Designing an antibody against an H-NS histone family protein

The binder, an antibody Fv, covers a mostly helical surface of an H-NS histone family protein from Comamonadaceae, where hydrophobic side chains lie among charged ones. Nothing was tested at the bench: all structures and effects on binding are computed.

Target: MAKELTLAELQAQIEELQNKAQAIIQAEKAGVIEGMKAQILQYGITASELGFKTSEAAKSAKASGAGKTATVPMYKNKDNEGETWHGGKGRLPLWLQAILKEIQKTKPEAGNPELKQWLDENGYKI

Starting binder: VH: EVQLQQSGAELVKPGASVKLSCTASGFDLTFWGMHWVKQRPEQGLEWIGRIIARHDDTKYDPKFQGKATITADTSSNAAYLQLSSLTSEDTAVYFCARAFMGFPYWGQGTLVTVSS VL: DIVLTQSPASLAVSLGQRATISCRASESLLDDDYDRLHWYQQKPGQPPKLLIYRASTLESGIPTRFSGSGSRTDFTLTINPVEADDVATYYCQQSKTLPYAFGGGTKLEIK

In silico complex, binder last:
């Protein structure tokens, strides 16, 4: 019975098992994430309604992007710290899609200019 | 249908305080801000301030700091304007208005008359 | 603070003619490609009524004889043709910077 494993050998075994657990988690997580994304989009659920901090959403968006990072944020979600928007082109964050949908109840033609105006008038502009 | 219903006319003595109400229907104060505007007899319009009830965020024109206090109650969908230490200069019609790209909706106005 | 200067203070116009009201801002009202300047009509005993927002966009339900033009610091409300129902006081208002401000008003009469 080889009870004389070195500390380095034990640490290597722990690391290998941790890597295997991480691989299993990532494999299962992908399917769960796709299901959650579909429901989040369908119902317009925000990260704050789910109780998450916005730093995870920002990391996820950056990891999927082509390394675009240079734009300075112009708007901050006052309802969930850490969620920001640069005010530029591209897909709207979910928290902004929810706001725009509410504006569109009274102005159905509302788009990004109207959304920016609402954010400014309600104190979301940085 | 959006409506802003204001409280009735007030006749008050100098030095007193008064609290005016504005009740919204057809929209929700948790999403839309409420503003207050003063108009003295045969005079122009003066912006007093506004409240964003969702964040309890109030802003005032400096000339109304200490004179006006704006509050809101989201459960009753109402905003309030309190005026303190009333003088004859406070005799005016007070309007509430909902903003969004200007003021598309206004209350009917509340006349406050300060008289000894 | 932004100051809005309206001119003239009063204006008498014949029915069927053009009325032109000026509003000048002490600084540019342009923000995010839109001028934050709005126009209102007020009749005695009534609240103001929004006519035009963002300098030139007609509010829903307002007749097309009302139009707005200008940008940055110089703005114009045009009523053409003037009708009897247009007797009122007209105000410009900025919503770019708190505190918001109104112009001094222009009283329109029929001569």
């Amino acid at each position: 019975m080889a009870k004389e494993l070195t500390l380095a050998e034990l640490q290597a075994q722990i690391e290998e098992l941790q890597n295997k657990a991480q691989a299993i988690i990532q494999a299962e997580k992908a399917g769960v994430i796709e299901g959650m994304k579909a429901q989040i989009l369908q119902y317009g659920i925000t990260a704050s309604e789910l109780g998450f901090k916005t730093s995870e959403a920002a990391k996820s968006a950056k990891a999927s992007g082509a390394g675009k990072t240079a734009t300075v944020p112009m708007y901050k979600n006052k309802d969930n710290e850490g969620e920001t928007w640069h005010g530029g082109k591209g897909r709207l964050p979910l928290w902004l899609q929810a706001i725009l949908k509410e504006i569109q109840k009274t102005k159905p033609e509302a788009g990004n200019p109207e959304l920016k105006q609402w954010l400014d008038e309600n104190g979301y502009k940085i | 249908e959006v409506q802003l219903q204001q409280s009735g006319a007030e006749l008050v003595k100098p030095g007193a305080s008064v609290k005016l109400s504005c009740t919204a229907s057809g929209f929700d104060l948790t999403f839309w801000g409420m503003h207050w505007v003063k108009q003295r007899p045969e005079q122009g319009l003066e912006w007093i301030g506004r409240i964003i009830a969702r964040h309890d965020d109030t802003k005032y024109d400096p000339k109304f700091q200490g004179k006006a206090t704006i509050t809101a109650d989201t459960s009753s969908n109402a905003a309030y304007l309190q005026l303190s230490s009333l003088t004859s200069e406070d005799t005016a019609v007070y309007f509430c208005a909902r903003a969004f790209m200007g003021f598309p909706y206004w209350g009917q106005g509340t006349l406050v008359t300060v008289s000894s | 603070d932004i100051v809005l200067t309206q001119s003239p203070a009063s204006l008498a116009v014949s029915l069927g003619q053009r009325a032109t009201i000026s509003c000048r801002a002490s600084e540019s009202l342009l923000d995010d490609d839109y001028d934050r300047l709005h126009w209102y009509q007020q009749k005695p005993g009534q609240p103001p009524k929004l006519l035009i927002y963002r300098a030139s966009t007609l509010e829903s339900g307002i007749p097309t004889r009302f139009s707005g033009s200008g940008s940055r610091t110089d703005f114009t409300l045009t009523i053409n043709p003037v009708e009897a129902d247009d007797v009122a006081t007209y105000y410009c208002q900025q919503s770019k910077t708190l505190p918001y401000a109104f112009g001094g008003g222009t009283k329109l009469e029929i001569k």

Numbering runs sequentially along each chain. Binder residues are marked heavy or light, and unmarked residues are the target's. Initially, heavy CDR-H1 and CDR-H3 meet the helices around I103 and W118, CDR-H2 reaches the loop at K78 and D79, and the light chain contacts P113, E114 and Q117. Each variant is compared with the baseline, the best design so far.

1. What do heavy G33A in CDR-H1 and heavy I52Y in CDR-H2 do together? The variant is predicted to bind better and becomes the baseline. The isoleucine touched only N122, whereas the tyrosine also reaches W118 and Y124, hydrogen bonding to the latter. The alanine, like the glycine, just grazes N122. The ring plausibly helps, though the pose shifts and neither substitution is tested alone.

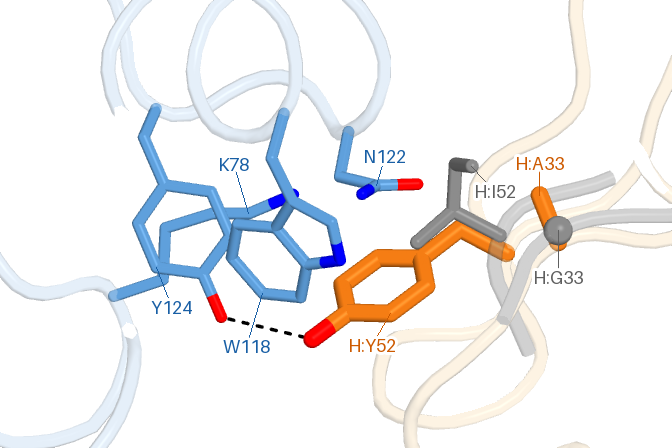
Heavy I52Y and G33A near W118, N122 and Y124, with the old binder laid onto the new pose, old side chains gray, new ones orange and target residues blue. Dashes in these pictures mark polar contacts in a single prediction; the discussion ignores those that don't recur across predictions.

2. How does heavy R54E fare with heavy M101A in CDR-H3? The pair comes out behind in the prediction. A salt bridge to D79 gives way to two neighboring negative charges, and alanine loses the methionine's contacts with K107 and E114. Either could be costly.

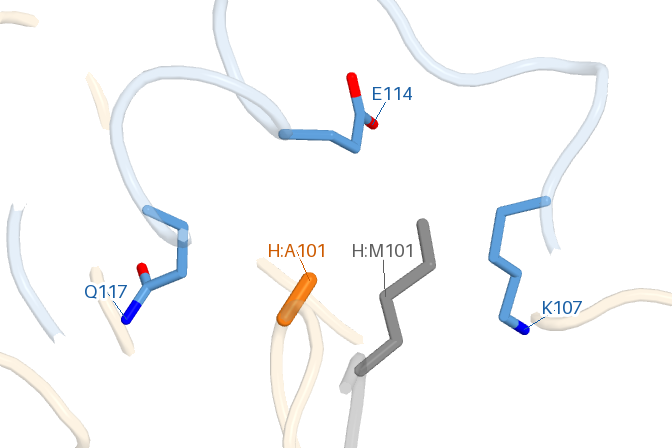
Heavy M101A with K107, E114 and Q117.

3. What about heavy Y52K with heavy D57Q? Predicted binding is far worse, and the binder cannot be placed reliably. The substitutions remove the ring against W118 and Y124 and the acid paired with K78, but without a dependable pose the cause is uncertain.

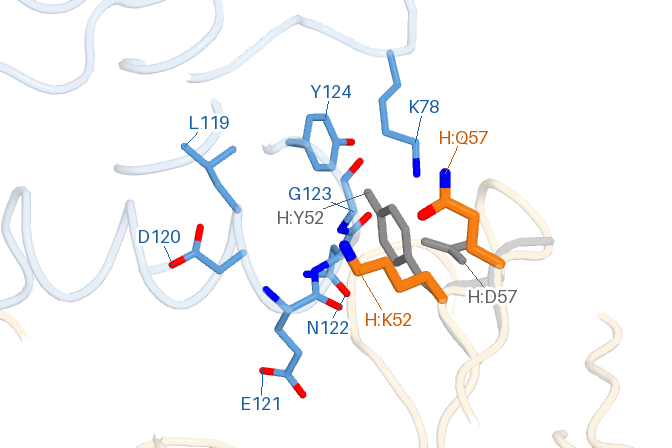
Heavy Y52K and D57Q near K78, N122 and Y124, with the variant laid onto the earlier pose.

4. Where do heavy F31Y in CDR-H1 and heavy D57R lead? This variant falls far behind in the prediction, again with no trustworthy pose. The phenylalanine sat among I99, E102, I103 and W118, where an added hydroxyl may fit poorly. Arginine would also put a positive charge where the aspartate paired with K78.

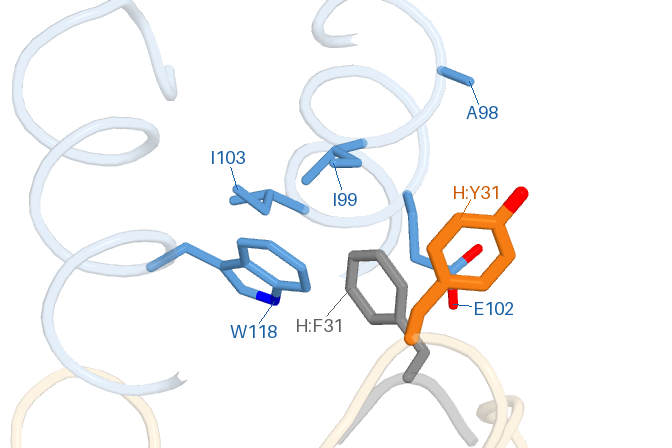
Heavy F31Y with I99, E102, I103 and W118.

5. What happens with heavy R54K and H55R, both in CDR-H2? The design is predicted to bind far worse. Lysine keeps the salt bridge to D79, but arginine loses the histidine's hydrogen bond to that residue, and heavy D57 parts from K78. Extra positive charge beside K78 may be unwelcome.

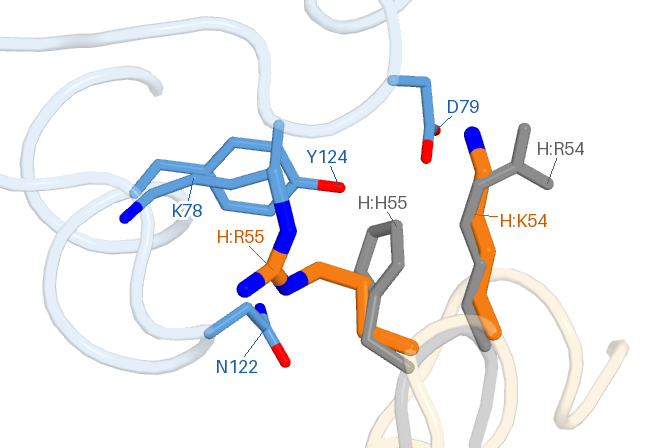
Heavy H55R and R54K with K78, D79 and Y124.

6. Does heavy R54T, with light S95T in CDR-L3, change things? The prediction is about level, and the baseline stays. Heavy T54 gives up the salt bridge to D79, while light position 95 only brushes Q117 before and after. The bridge appears dispensable, perhaps because water competes for its charges.

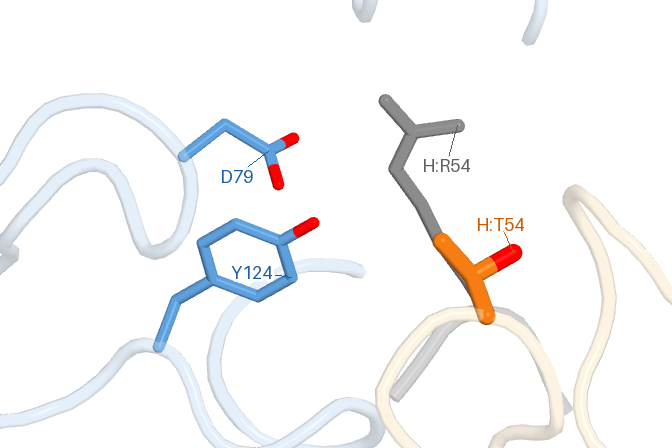
Heavy R54T with D79 and Y124.

7. How do heavy W32Y in CDR-H1 and heavy M101L compare? They come out ahead in the prediction, and both are kept. Tyrosine holds W118 but lets go of I103, and leucine keeps K107 but not E114. Meanwhile heavy H55 regains Y124 and heavy F100 regains Q117, although heavy D57 loses its salt bridge to K78. The smaller ring or the leucine may let these neighbors settle more snugly.

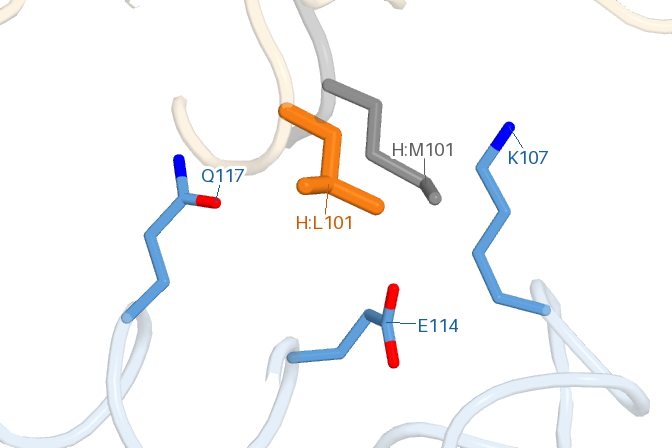
Heavy M101L with K107, E114 and Q117.

8. What follows from heavy F31L with heavy L101A? Predicted binding drops sharply. Heavy L31 retains the backbone hydrogen bond to W118 but loses the ring's packing against I99, E102, I103 and W118. Heavy A101 hardly reaches K107. Both side chains seem too small for their sites.

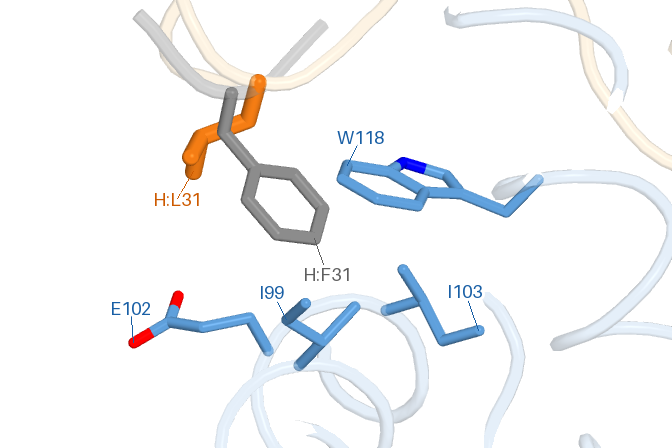
Heavy F31L with I99, E102, I103 and W118.

9. What of light Y34W in CDR-L1 and light Y53W in the framework? The variant is predicted to bind worse. Light W34 rests on P113 as the tyrosine did, and light position 53, once skimming K107 and E109, now skims only K107. The larger rings add no contacts, which leaves the decline largely unexplained.

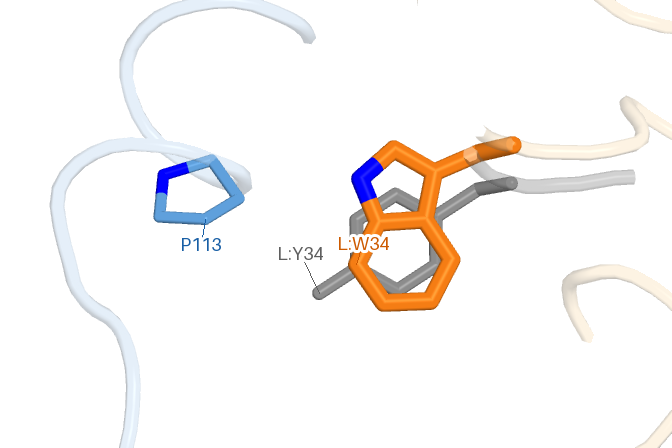
Light Y34W with P113.

10. How does heavy F31M do alongside heavy Y52I? It finishes far behind in the prediction. Methionine keeps I99, E102 and W118 but misses I103. Isoleucine touches only N122, giving up W118 and Y124. Both sites probably favor a broad, flat ring.

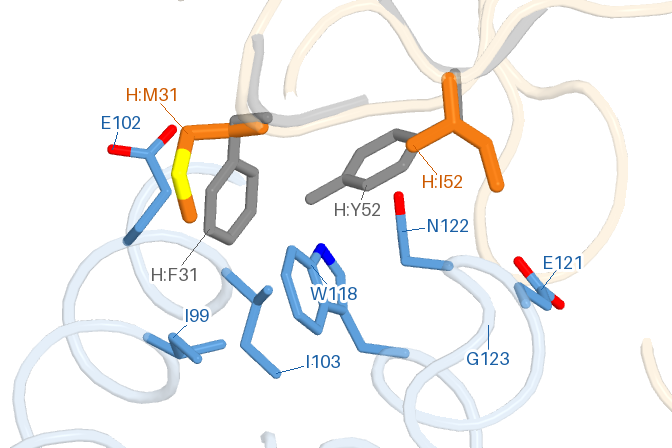
Heavy F31M and Y52I with I99, I103, W118 and N122.

11. And heavy Y52K, now with light Y100E in CDR-L3? Binding is predicted to be worse. Lysine hydrogen bonds to the backbone of E121 but loses the tyrosine's packing, and neighboring heavy-chain contacts rearrange. Light Y100 only grazed E121, and the glutamate finds no lasting partner. A polar contact seems a poor trade for the ring at heavy 52.

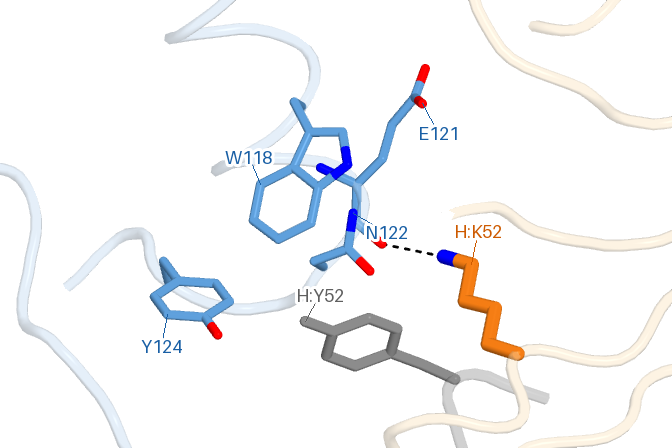
Heavy Y52K with W118, E121, N122 and Y124.

12. What comes of heavy D28S in CDR-H1 with light R36F in CDR-L1? The pair is predicted to bind better and enters the baseline. Phenylalanine lies against Q117 without the arginine's hydrogen bond, but light R54 now supplies one, and light Y53 settles against K107. Heavy position 28 has no stable target contact either way. The reorganized light chain is a plausible cause, though the serine may contribute.

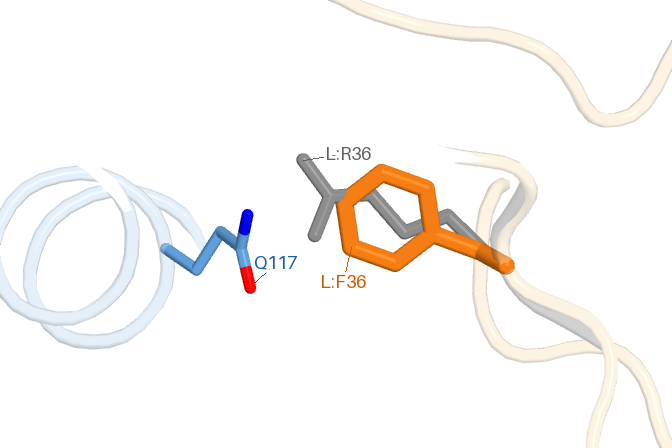
Light R36F with Q117.

13. How are heavy L101V and light D32E in CDR-L1 received? They come out far behind in the prediction. In this baseline the leucine touches both K107 and E114, and the shorter valine reaches only K107. Light position 32 keeps its salt bridge to K116. Lost reach may matter, but the contacts hardly explain so large a fall.

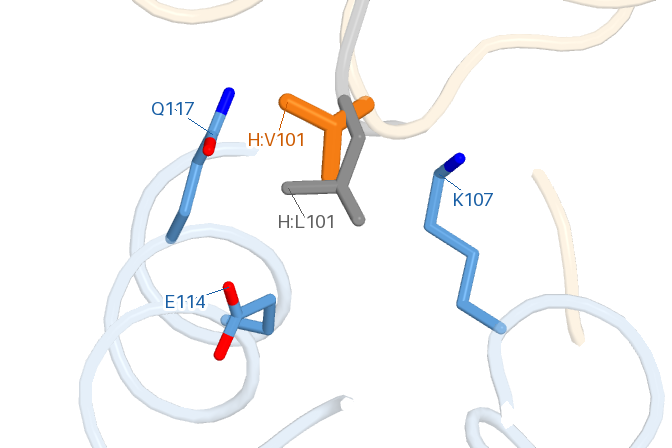
Heavy L101V near K107, E114 and Q117, with the old binder laid onto the new pose.

14. What is the effect of heavy Y32W with heavy Y52F? The prediction puts this variant behind. Tryptophan recovers I103, while phenylalanine keeps the packing on W118, N122 and Y124 but cannot hydrogen bond to Y124. Light Y53 also leaves K107. The missing hydroxyl, the bulkier heavy 32, or both may be responsible.

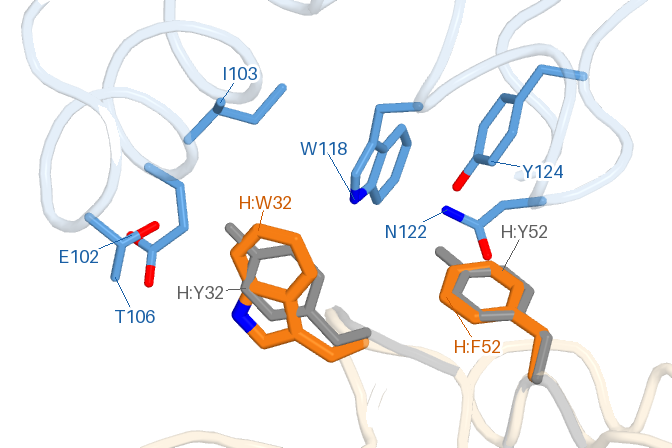
Heavy Y52F and Y32W with I103, W118, N122 and Y124.

15. What do light Y34F and light Y100K bring? Predicted binding is essentially unchanged, so neither is adopted. Phenylalanine covers P113 as tyrosine did, suggesting the hydroxyl is unnecessary. Lysine loses a faint contact with E121 and forms nothing stable in its place.

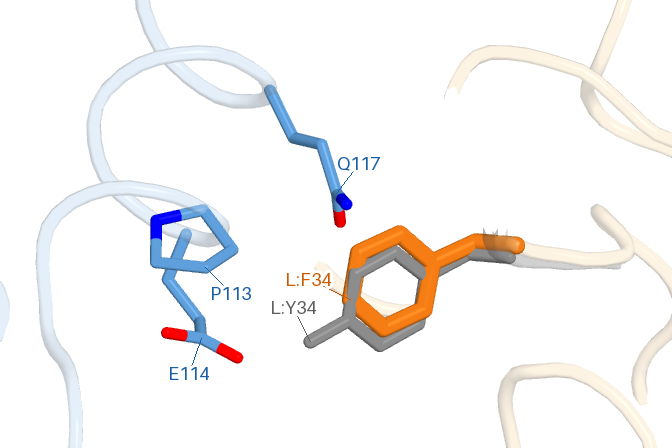
Light Y34F with P113, E114 and Q117.

16. Where do heavy F31H and heavy H55A leave the design? It is predicted to bind far worse. The smaller, more polar histidine loses I99, E102 and I103 and scarcely meets W118. Alanine stays against K78 but loses Y124 and the hydrogen bond to D79. Either loss could account for the drop.

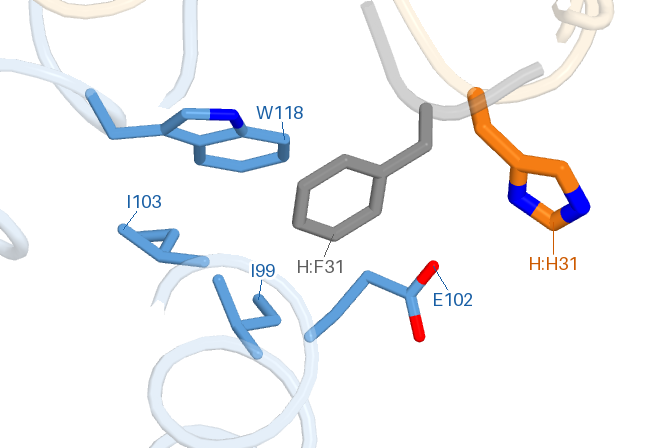
Heavy F31H with I99, E102, I103 and W118.

The best design is variant 12, carrying heavy D28S, W32Y, G33A, I52Y and M101L and light R36F. It is predicted to bind far better than the start, with a confidently modelled interface.

Final binder: VH: EVQLQQSGAELVKPGASVKLSCTASGFSLTFYAMHWVKQRPEQGLEWIGRIYARHDDTKYDPKFQGKATITADTSSNAAYLQLSSLTSEDTAVYFCARAFLGFPYWGQGTLVTVSS VL: DIVLTQSPASLAVSLGQRATISCRASESLLDDDYDFLHWYQQKPGQPPKLLIYRASTLESGIPTRFSGSGSRTDFTLTINPVEADDVATYYCQQSKTLPYAFGGGTKLEIK

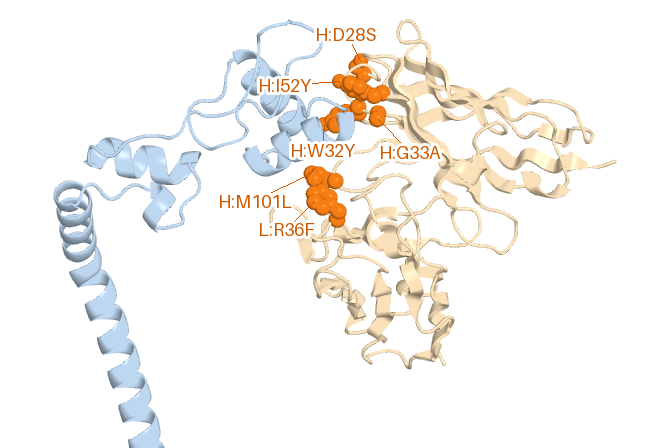
The final complex, with the target pale blue, the binder pale orange and side chains that differ from the start as orange spheres.

What does this target want? Substitutions came in pairs, so single-position preferences are inferences. The predictions favor aromatic rings around W118: phenylalanine at heavy 31, reaching I99 and I103, tyrosine at heavy 32, and tyrosine at heavy 52, hydrogen bonding to Y124. Heavy F100 also sits here but was never varied. They favor leucine at heavy 101 against K107 and E114, and histidine at heavy 55 by K78, D79 and Y124.

On the light chain, they favor phenylalanine at 36 against Q117 and accept tyrosine or phenylalanine at 34 over P113. Light D32, R54 and E59 form salt bridges with K116, E114 and K107, respectively, while the bridge from heavy R54 to D79 looks optional.

The predictions argue against replacing heavy F31, Y52 or H55, shortening heavy 101, placing an acid beside D79 or more positive charge beside K78, and enlarging light 34 and 53 together to tryptophan.